# Side-chain swaps in a minibinder against a DUF5055 domain-containing protein

The binder covered a mostly helical surface of its target, a DUF5055 domain-containing protein, where a strip of nonpolar side chains ran between aspartates and glutamates. Nothing was tested at the bench: all structures and effects on binding were computed predictions.

Target sequence: MAKTLTIKDPVSGENYTLEYTRKSVEIMEKQGFIADDVDRKPMTMLPALFAGAFLAHHRWVKKDVIDRIYARLPRKDELLPKLVEMYNEPILSLMDEPEQNGDDEGNMDWTANW

Starting binder, 73 residues: SESPEEAARKARRRAIKLEVLRRLRRAPRARPSISARLAHRILRTAYKLLAAIGRMYGLTEEELEEVRRRAQQ

Folding the sequences together gives this model.
């Protein structure tokens, strides 16, 4: 189940939809994001968490634009914890069991040979 | 007496403590099918991110540990 946030720029009228997906988290990791490093590198990892939320729907937005958006946002004490919850969603989904009613394609099974 | 600025800082610290607690309690319940060890690792990573945010708002290590402990109740 996708968890999203919407940022509306009152001057331009632009909407930014923030979301983490399996693909966007993969891109974040390839770009050097390591969530477990945040206690040692908060000035790197916390901005990268925020910037990563733009990748799913706004991949072409430049980092300096993202940083200016962040500076203009209120209530970061509410925002940042919500981003953490959103970030965990695609990671947790890697562990999902398949749905029982996948009629388009049947579920697969596996066996070990040792 | 406490200045308006000091009162605002205290209110933000209280708010972030509650947000950290709320998020830590939700994480293990989001996927009941995962193993306890995977849930623990995911919760550990979530705690690190939330704690870093809390430190930005002035939470002490003692306060963060109290929040972590309360989340497990």

The binder's first helix lay against target Asp77, Pro81 and Glu85. A loop reached target Glu89, Leu92, Met95 and Asp96, and the second helix ran back past target Asp36, Val38, Val84 and Leu80. At each step a script made several swaps in the parent, meaning the best design so far, so each outcome belonged to the whole set.

## Step 1: Glu19Trp/Arg31Leu/Met56Ile

Glu19Trp/Arg31Leu/Met56Ile scored below the starting design, which stayed the parent. Binder Arg31, in the loop, had formed salt bridges with target Glu89 and Asp96, which leucine cannot do. In the helices, binder Glu19 had rested on target Pro81, and binder Met56 on target Leu46. The variant could not be placed reliably, so the lost positive charge was only a plausible cause.

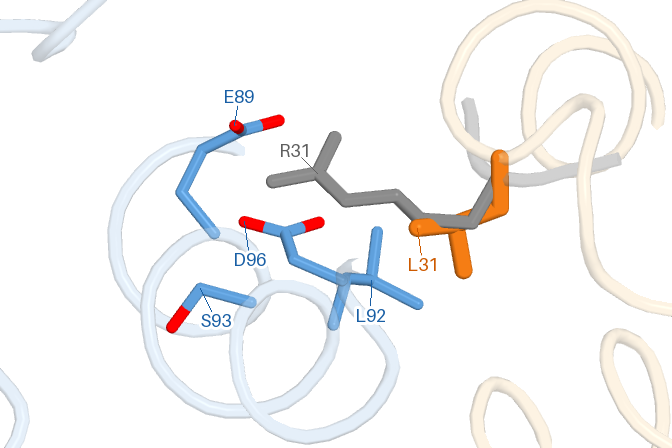
Arg31Leu beside target Glu89, Leu92 and Asp96, with the old side chain gray, the new one orange and target residues blue. The close-ups each come from a single predicted structure, whose polar contacts are dashed; the text goes by what most predictions agree on, which may be fewer bonds.

## Step 2: Glu2Asp/Arg12Ala/Lys17His/Tyr57Phe

With Glu2Asp/Arg12Ala/Lys17His/Tyr57Phe, the modelled interaction got much stronger. In the second helix, binder Phe57 gave up tyrosine's hydrogen bond to the backbone of target Asp77, but stayed against target Lys76 and Asp77 and reached Leu80. A ring without a hydroxyl may have suited that partly nonpolar site.

Binder Asp2 and Ala12 made no lasting contact, and His17 only grazed target Pro81. The first helix traded some packing contacts, and its unchanged Arg13 gained a salt bridge to target Asp77. No single swap could be credited, and all four were carried into the new parent.

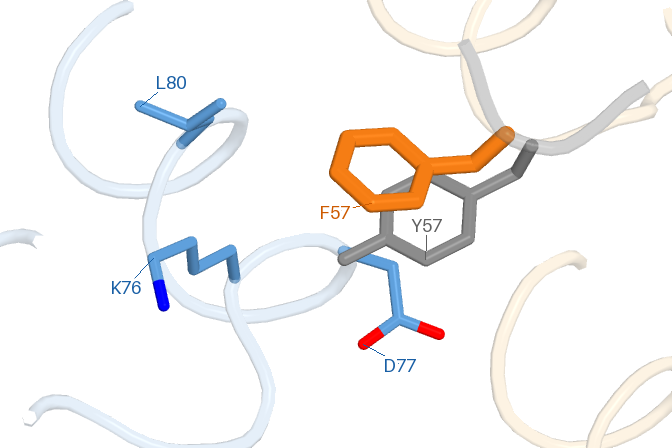
Tyr57Phe with target Lys76, Asp77 and Leu80.

## Step 3: Arg13Lys/Leu24Gln/Arg31Met/Ala46His

Arg13Lys/Leu24Gln/Arg31Met/Ala46His was predicted to diminish binding sharply and was dropped. Lysine kept the charge that binder Arg13 had offered target Asp77, but methionine removed the one facing target Glu89 and Asp96. Binder Leu24 and Ala46, both near target Asn88, became more polar. With no dependable model of the complex, these effects could not be separated.

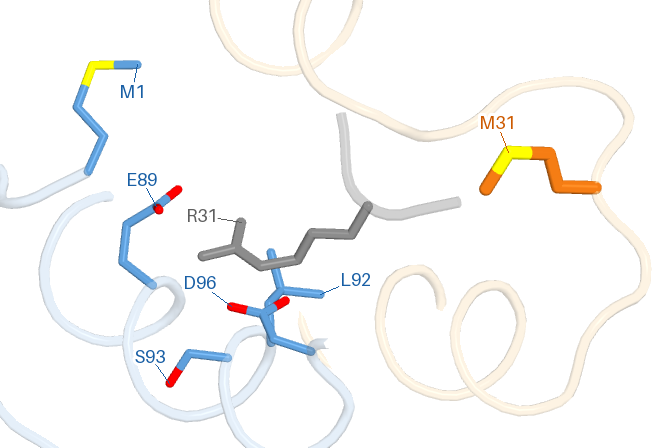
Arg31Met overlaid on the parent's pose, with target Glu89, Leu92 and Asp96.

## Step 4: Arg23Tyr/Leu38Val/Ala46Phe/Leu50Val

Arg23Tyr/Leu38Val/Ala46Phe/Leu50Val scored far below the parent. Tyrosine could not reproduce the salt bridge from binder Arg23 to target Glu85, and the valines shortened side chains that had met target Met95 and Pro81. Binder Phe46 may also have crowded target Val84 and Asn88, although the variant's placement was uncertain.

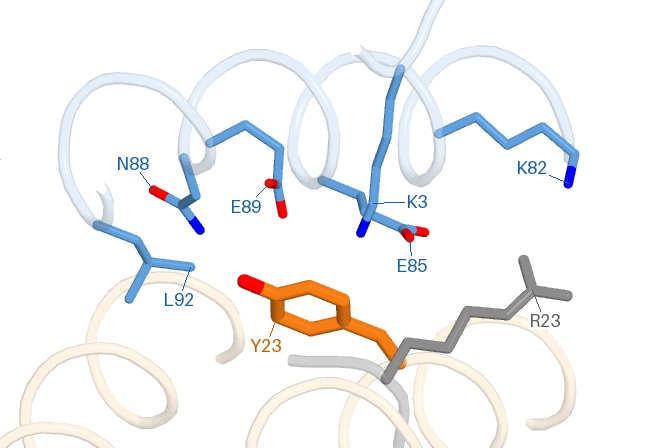
Arg23Tyr near target Lys82, Glu85 and Asn88.

## Step 5: Ile34Leu/Thr45Asn/Lys48Glu

Ile34Leu/Thr45Asn/Lys48Glu was expected to reduce affinity greatly. Binder Lys48 had paired with target Asp36, so glutamate probably brought repulsion in place of attraction. The other swaps reshaped the loop's contact with target Leu92 and Met95 and a marginal one with target Ala35 and Asp36. The new contacts remained unresolved.

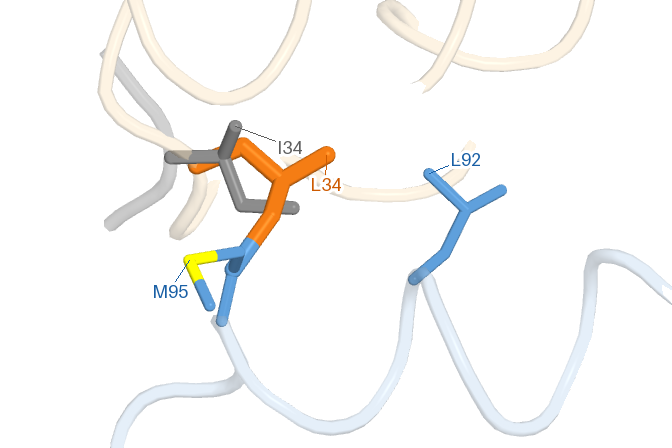
Ile34Leu beside target Leu92 and Met95.

## Step 6: Ile16Lys/Val20His/Thr45Lys/Ile53Tyr

The modelled interaction became far weaker with Ile16Lys/Val20His/Thr45Lys/Ile53Tyr. Binder Ile53, in the second helix, had nestled among target Leu46, Leu80 and Pro81, where tyrosine may have been too large and polar. Binder Ile16 and Val20 had also covered that proline, and both lost their nonpolar character. No trustworthy arrangement emerged to check this reading.

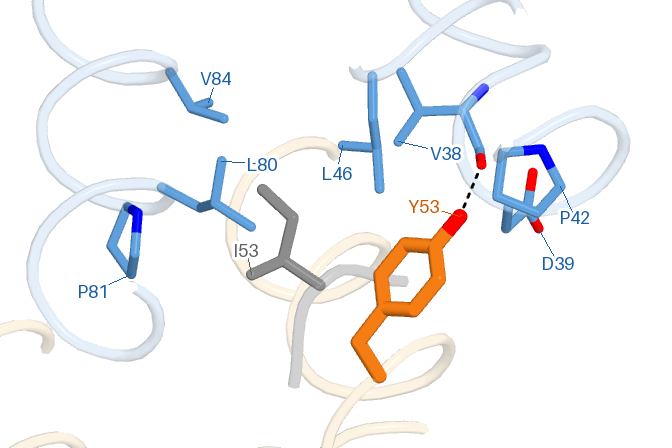
Ile53Tyr among target Leu46, Leu80, Pro81 and Val84.

## Step 7: Leu49Val/Leu50Phe/Arg55Lys

Leu49Val/Leu50Phe/Arg55Lys was predicted to diminish binding severely. Binder Leu49 had spanned target Ala35, Val38, Val84 and Tyr87, a reach that valine probably lacked. Phenylalanine added bulk where binder Leu50 had met target Pro81, while lysine preserved the charge facing target Asp39. Disturbed packing seemed likely, but the variant's position was unclear.

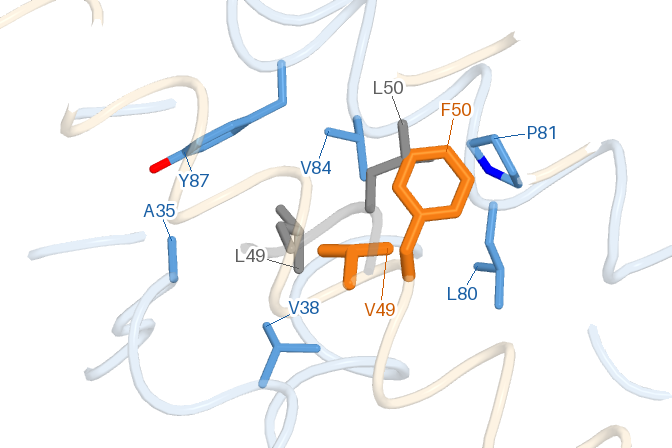
Leu49Val/Leu50Phe with target Ala35, Val38, Pro81, Val84 and Tyr87.

## Step 8: Ile42Asn/Leu50Val/Ala52Arg

A large loss of affinity was expected from Ile42Asn/Leu50Val/Ala52Arg. Binder Ile42 had lain on target Ile91 and Leu92, whose side chains offer asparagine no hydrogen bonds. Valine shortened the reach toward target Pro81, and arginine may not have fitted where binder Ala52 had met target Val38 and Asp39. The complex was too uncertain to confirm any of this.

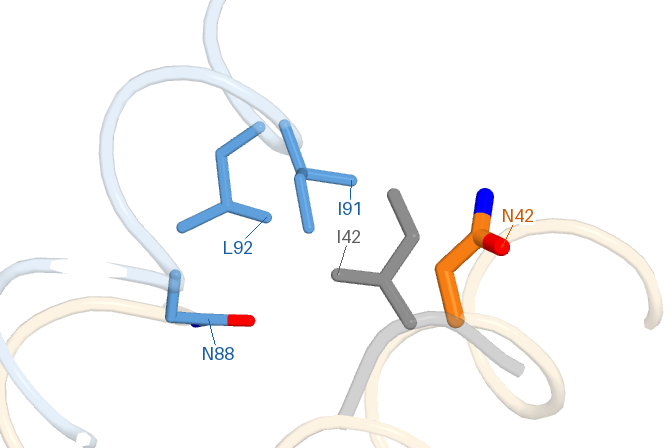
Ile42Asn overlaid on the parent's pose, with target Asn88, Ile91 and Leu92.

## Step 9: Arg23Asn/Lys48His/Met56Ile

Arg23Asn/Lys48His/Met56Ile made the modelled interaction much weaker. Binder Arg23 and Lys48 had bridged to target Glu85 and Asp36, and their shorter, largely neutral replacements presumably could not. Isoleucine also replaced a flexible methionine against target Pro42 and Leu46. The prediction settled on no clear binding mode.

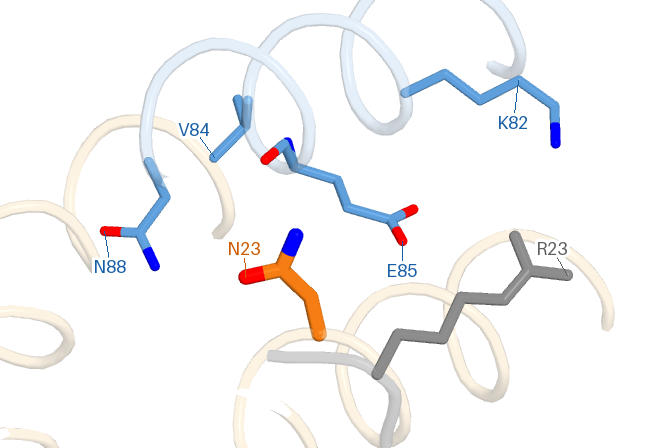
Arg23Asn overlaid on the parent's pose, with target Lys82, Val84 and Glu85.

## Step 10: Ser35Thr/Leu49Tyr/Ala52Val/Phe57Tyr

Ser35Thr/Leu49Tyr/Ala52Val/Phe57Tyr scored below the parent by a wide margin. Binder Leu49 and Ala52 had both touched target Val38, so enlarging them together may have overfilled that patch. Binder position 57 regained its hydroxyl, while Ser35 had held no stable contact to lose. How the variant sat on the target stayed doubtful.

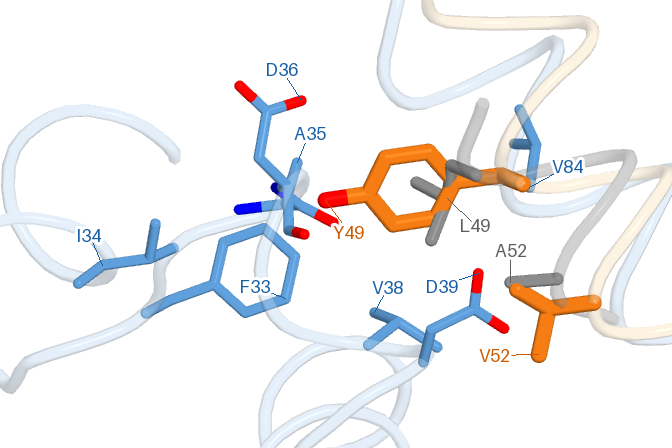
Leu49Tyr/Ala52Val overlaid on the parent's pose, with target Ala35, Val38, Asp39 and Val84.

## Step 11: Ile16Tyr/His17Tyr/Arg23Asn/Ile53Met

Predicted binding fell steeply with Ile16Tyr/His17Tyr/Arg23Asn/Ile53Met. Bulky tyrosines replaced first-helix residues beside target Pro81, and binder position 23 again lost the charge that had paired with target Glu85. Methionine kept binder position 53 nonpolar but changed the shape offered to target Leu46 and Leu80. Without a reliable structure, the cause remained open.

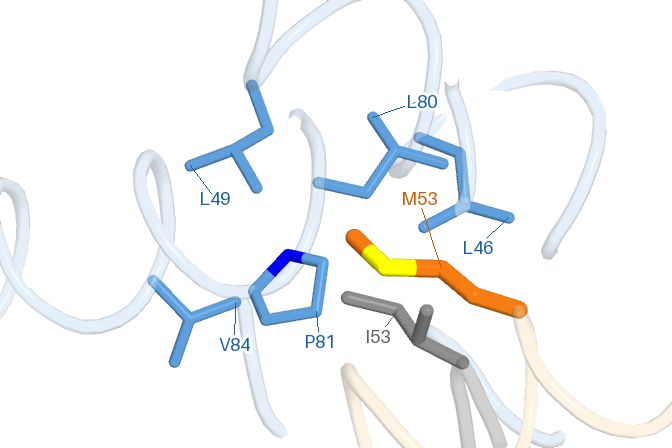
Ile53Met among target Leu46, Leu80, Pro81 and Val84.

## Step 12: Ile34Lys/Ile42Gln/Ala52Leu

Ile34Lys/Ile42Gln/Ala52Leu was expected to reduce affinity substantially. Binder Ile34 and Ile42 had both covered target Leu92, and charged or polar replacements probably matched that greasy surface poorly. Leucine also demanded more room than alanine beside target Val38 and Asp39. The variant's own contacts could not be established.

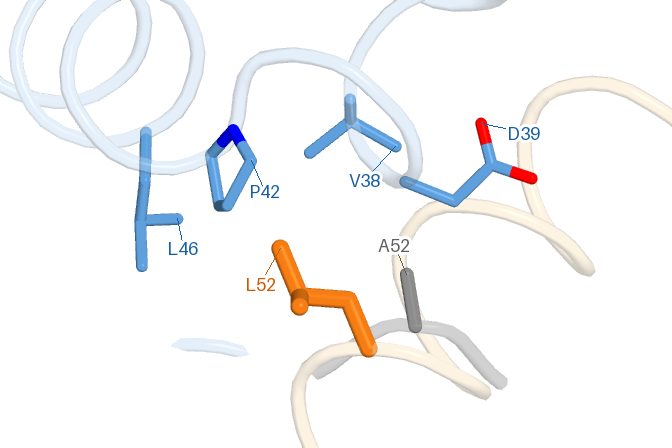
Ala52Leu near target Val38, Asp39, Pro42 and Leu46.

## Step 13: Arg23Lys/Ile42Leu/Lys48Arg/Arg55Met

Arg23Lys/Ile42Leu/Lys48Arg/Arg55Met scored far below the parent. Binder Leu42 still touched target Ile91 and Leu92, and binder Arg48 kept the salt bridge to target Asp36. However, binder Lys23 lay against target Glu85 without bridging to it, and binder Met55 lost the pairing with target Asp39. Those missing salt bridges were the likeliest explanation, and lysine showed that keeping a charge did not guarantee keeping its interaction.

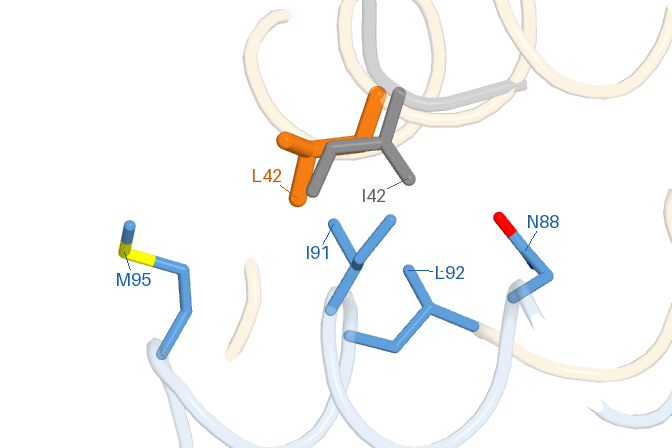
Ile42Leu with target Asn88, Ile91, Leu92 and Met95.

## Step 14: Val20Phe/Arg31Ser/Ile42Val/Ile53Val

After Val20Phe/Arg31Ser/Ile42Val/Ile53Val, the modelled interaction was much weaker. Serine removed the loop's charged partner for target Glu89 and Asp96, and phenylalanine added bulk beside target Pro81. Each new valine was a carbon smaller than isoleucine, possibly loosening the fit around target Ile91 and Leu80. No convincing bound geometry was found.

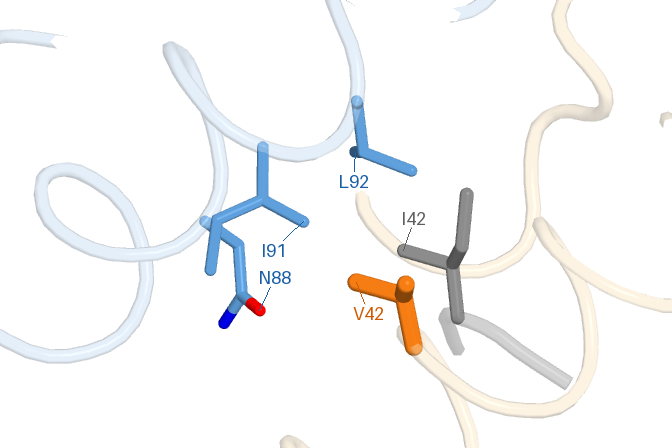
Ile42Val beside target Asn88, Ile91 and Leu92.

## Step 15: Arg23Gly/Leu24Tyr/Ile53Val

Arg23Gly/Leu24Tyr/Ile53Val was predicted to diminish binding greatly, leaving the step 2 design as the parent. Glycine removed the side chain that had bridged to target Glu85 and may have destabilized the binder's first helix. Tyrosine needed more space near target Glu85 and Asn88, and valine offered less surface to target Leu46, Leu80 and Pro81. The resulting complex was poorly defined.

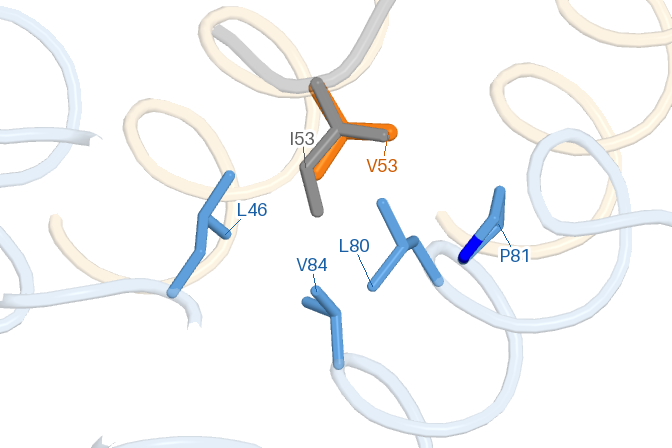
Ile53Val with target Leu46, Leu80, Pro81 and Val84.

## Step 16: Arg13Met/Ile16Arg/Leu38Gln

Arg13Met/Ile16Arg/Leu38Gln was expected to enhance affinity greatly, and all three swaps entered the new parent. The salt bridge to target Asp77 moved one turn along the first helix: binder Met13 now only brushed that aspartate, while binder Arg16 paired with it and lay against target Glu78. Arginine may have been better placed there to meet this acidic patch.

Binder Gln38 lost leucine's contact with target Met95. Elsewhere, binder Val20 gained contact with target Glu85, binder Ala27 met target Leu92, and binder Arg31 hydrogen-bonded to that leucine's backbone. Binder Arg23 also no longer sat close to the like charge of target Lys82. The predicted gain may therefore have reflected a broader resettling of the interface.

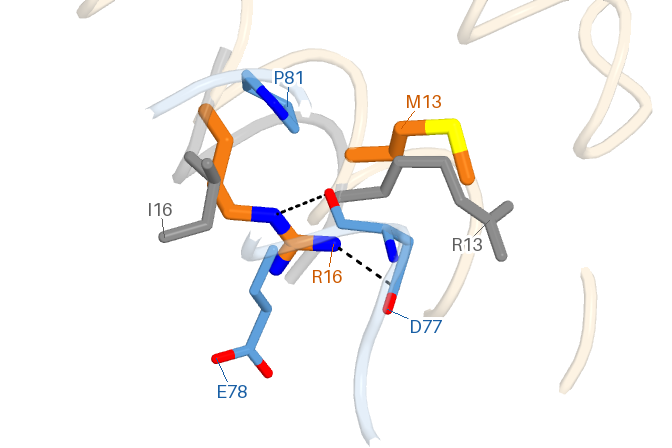
Arg13Met/Ile16Arg with target Asp77, Glu78 and Pro81.

## Step 17: Arg16Ile/Lys48Leu/Phe57Leu

Arg16Ile/Lys48Leu/Phe57Leu scored far below the parent and was discarded. With methionine at binder position 13, restoring Ile16 left neither site able to form a salt bridge with target Asp77, a probable cost. The leucines also removed a positive charge beside target Asp36 and a ring against target Lys76 and Asp77. The variant could not be positioned with any certainty.

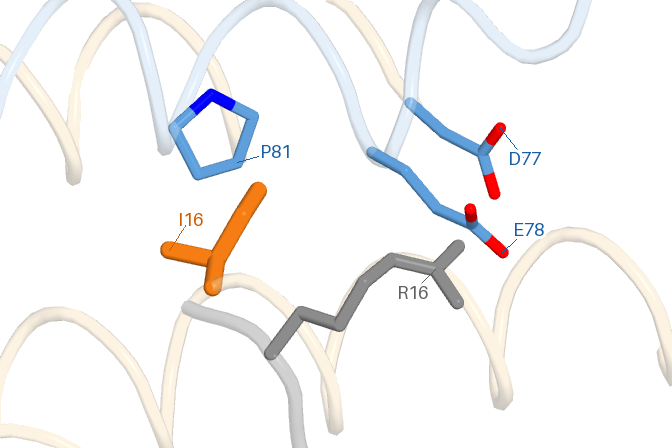
Arg16Ile beside target Asp77, Glu78 and Pro81.

## The resulting design

The best design came from step 16 and scored far above the start. It carried Glu2Asp/Arg12Ala/Arg13Met/Ile16Arg/Lys17His/Leu38Gln/Tyr57Phe.

Final binder: SDSPEEAARKAAMRARHLEVLRRLRRAPRARPSISARQAHRILRTAYKLLAAIGRMFGLTEEELEEVRRRAQQ

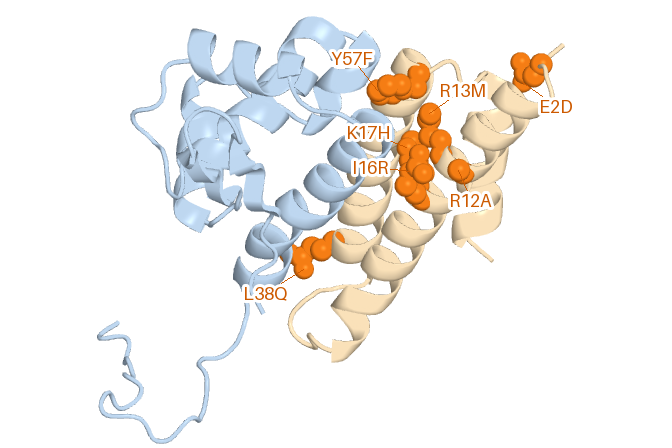
The whole final complex, with the target pale blue, the binder pale orange and side chains that differ from the start as orange spheres.

## What this target wanted from a binder

The predictions favored a nonpolar center edged with positive charge, although grouped swaps made each position's preference an inference. In the center, binder Leu49, Leu50, Ala52, Ile53 and Met56 covered target Val38, Leu46, Leu80, Pro81 and Val84, with binder Val20 and Phe57 alongside. Binder Ile34 and Ile42 extended the packing to target Leu92.

Around the edge, the favored design set binder Arg16 against target Asp77, binder Arg23 against target Glu85, binder Arg31 against target Glu89 and Asp96, and binder Arg44 and Lys48 beside target Asp36. Both improved designs paired an arginine with target Asp77, whereas leucine at binder position 38 proved dispensable in the best one.

The predictions disfavored sets that removed or reversed these edge charges without a replacement, neutralized binder Arg55, or put polar side chains at binder positions 34 and 42. They also argued against trimming binder positions 42, 49, 50 and 53 to valine, enlarging binder Ala46 or Ala52, and placing aromatic rings at binder positions 20, 49, 50 and 53.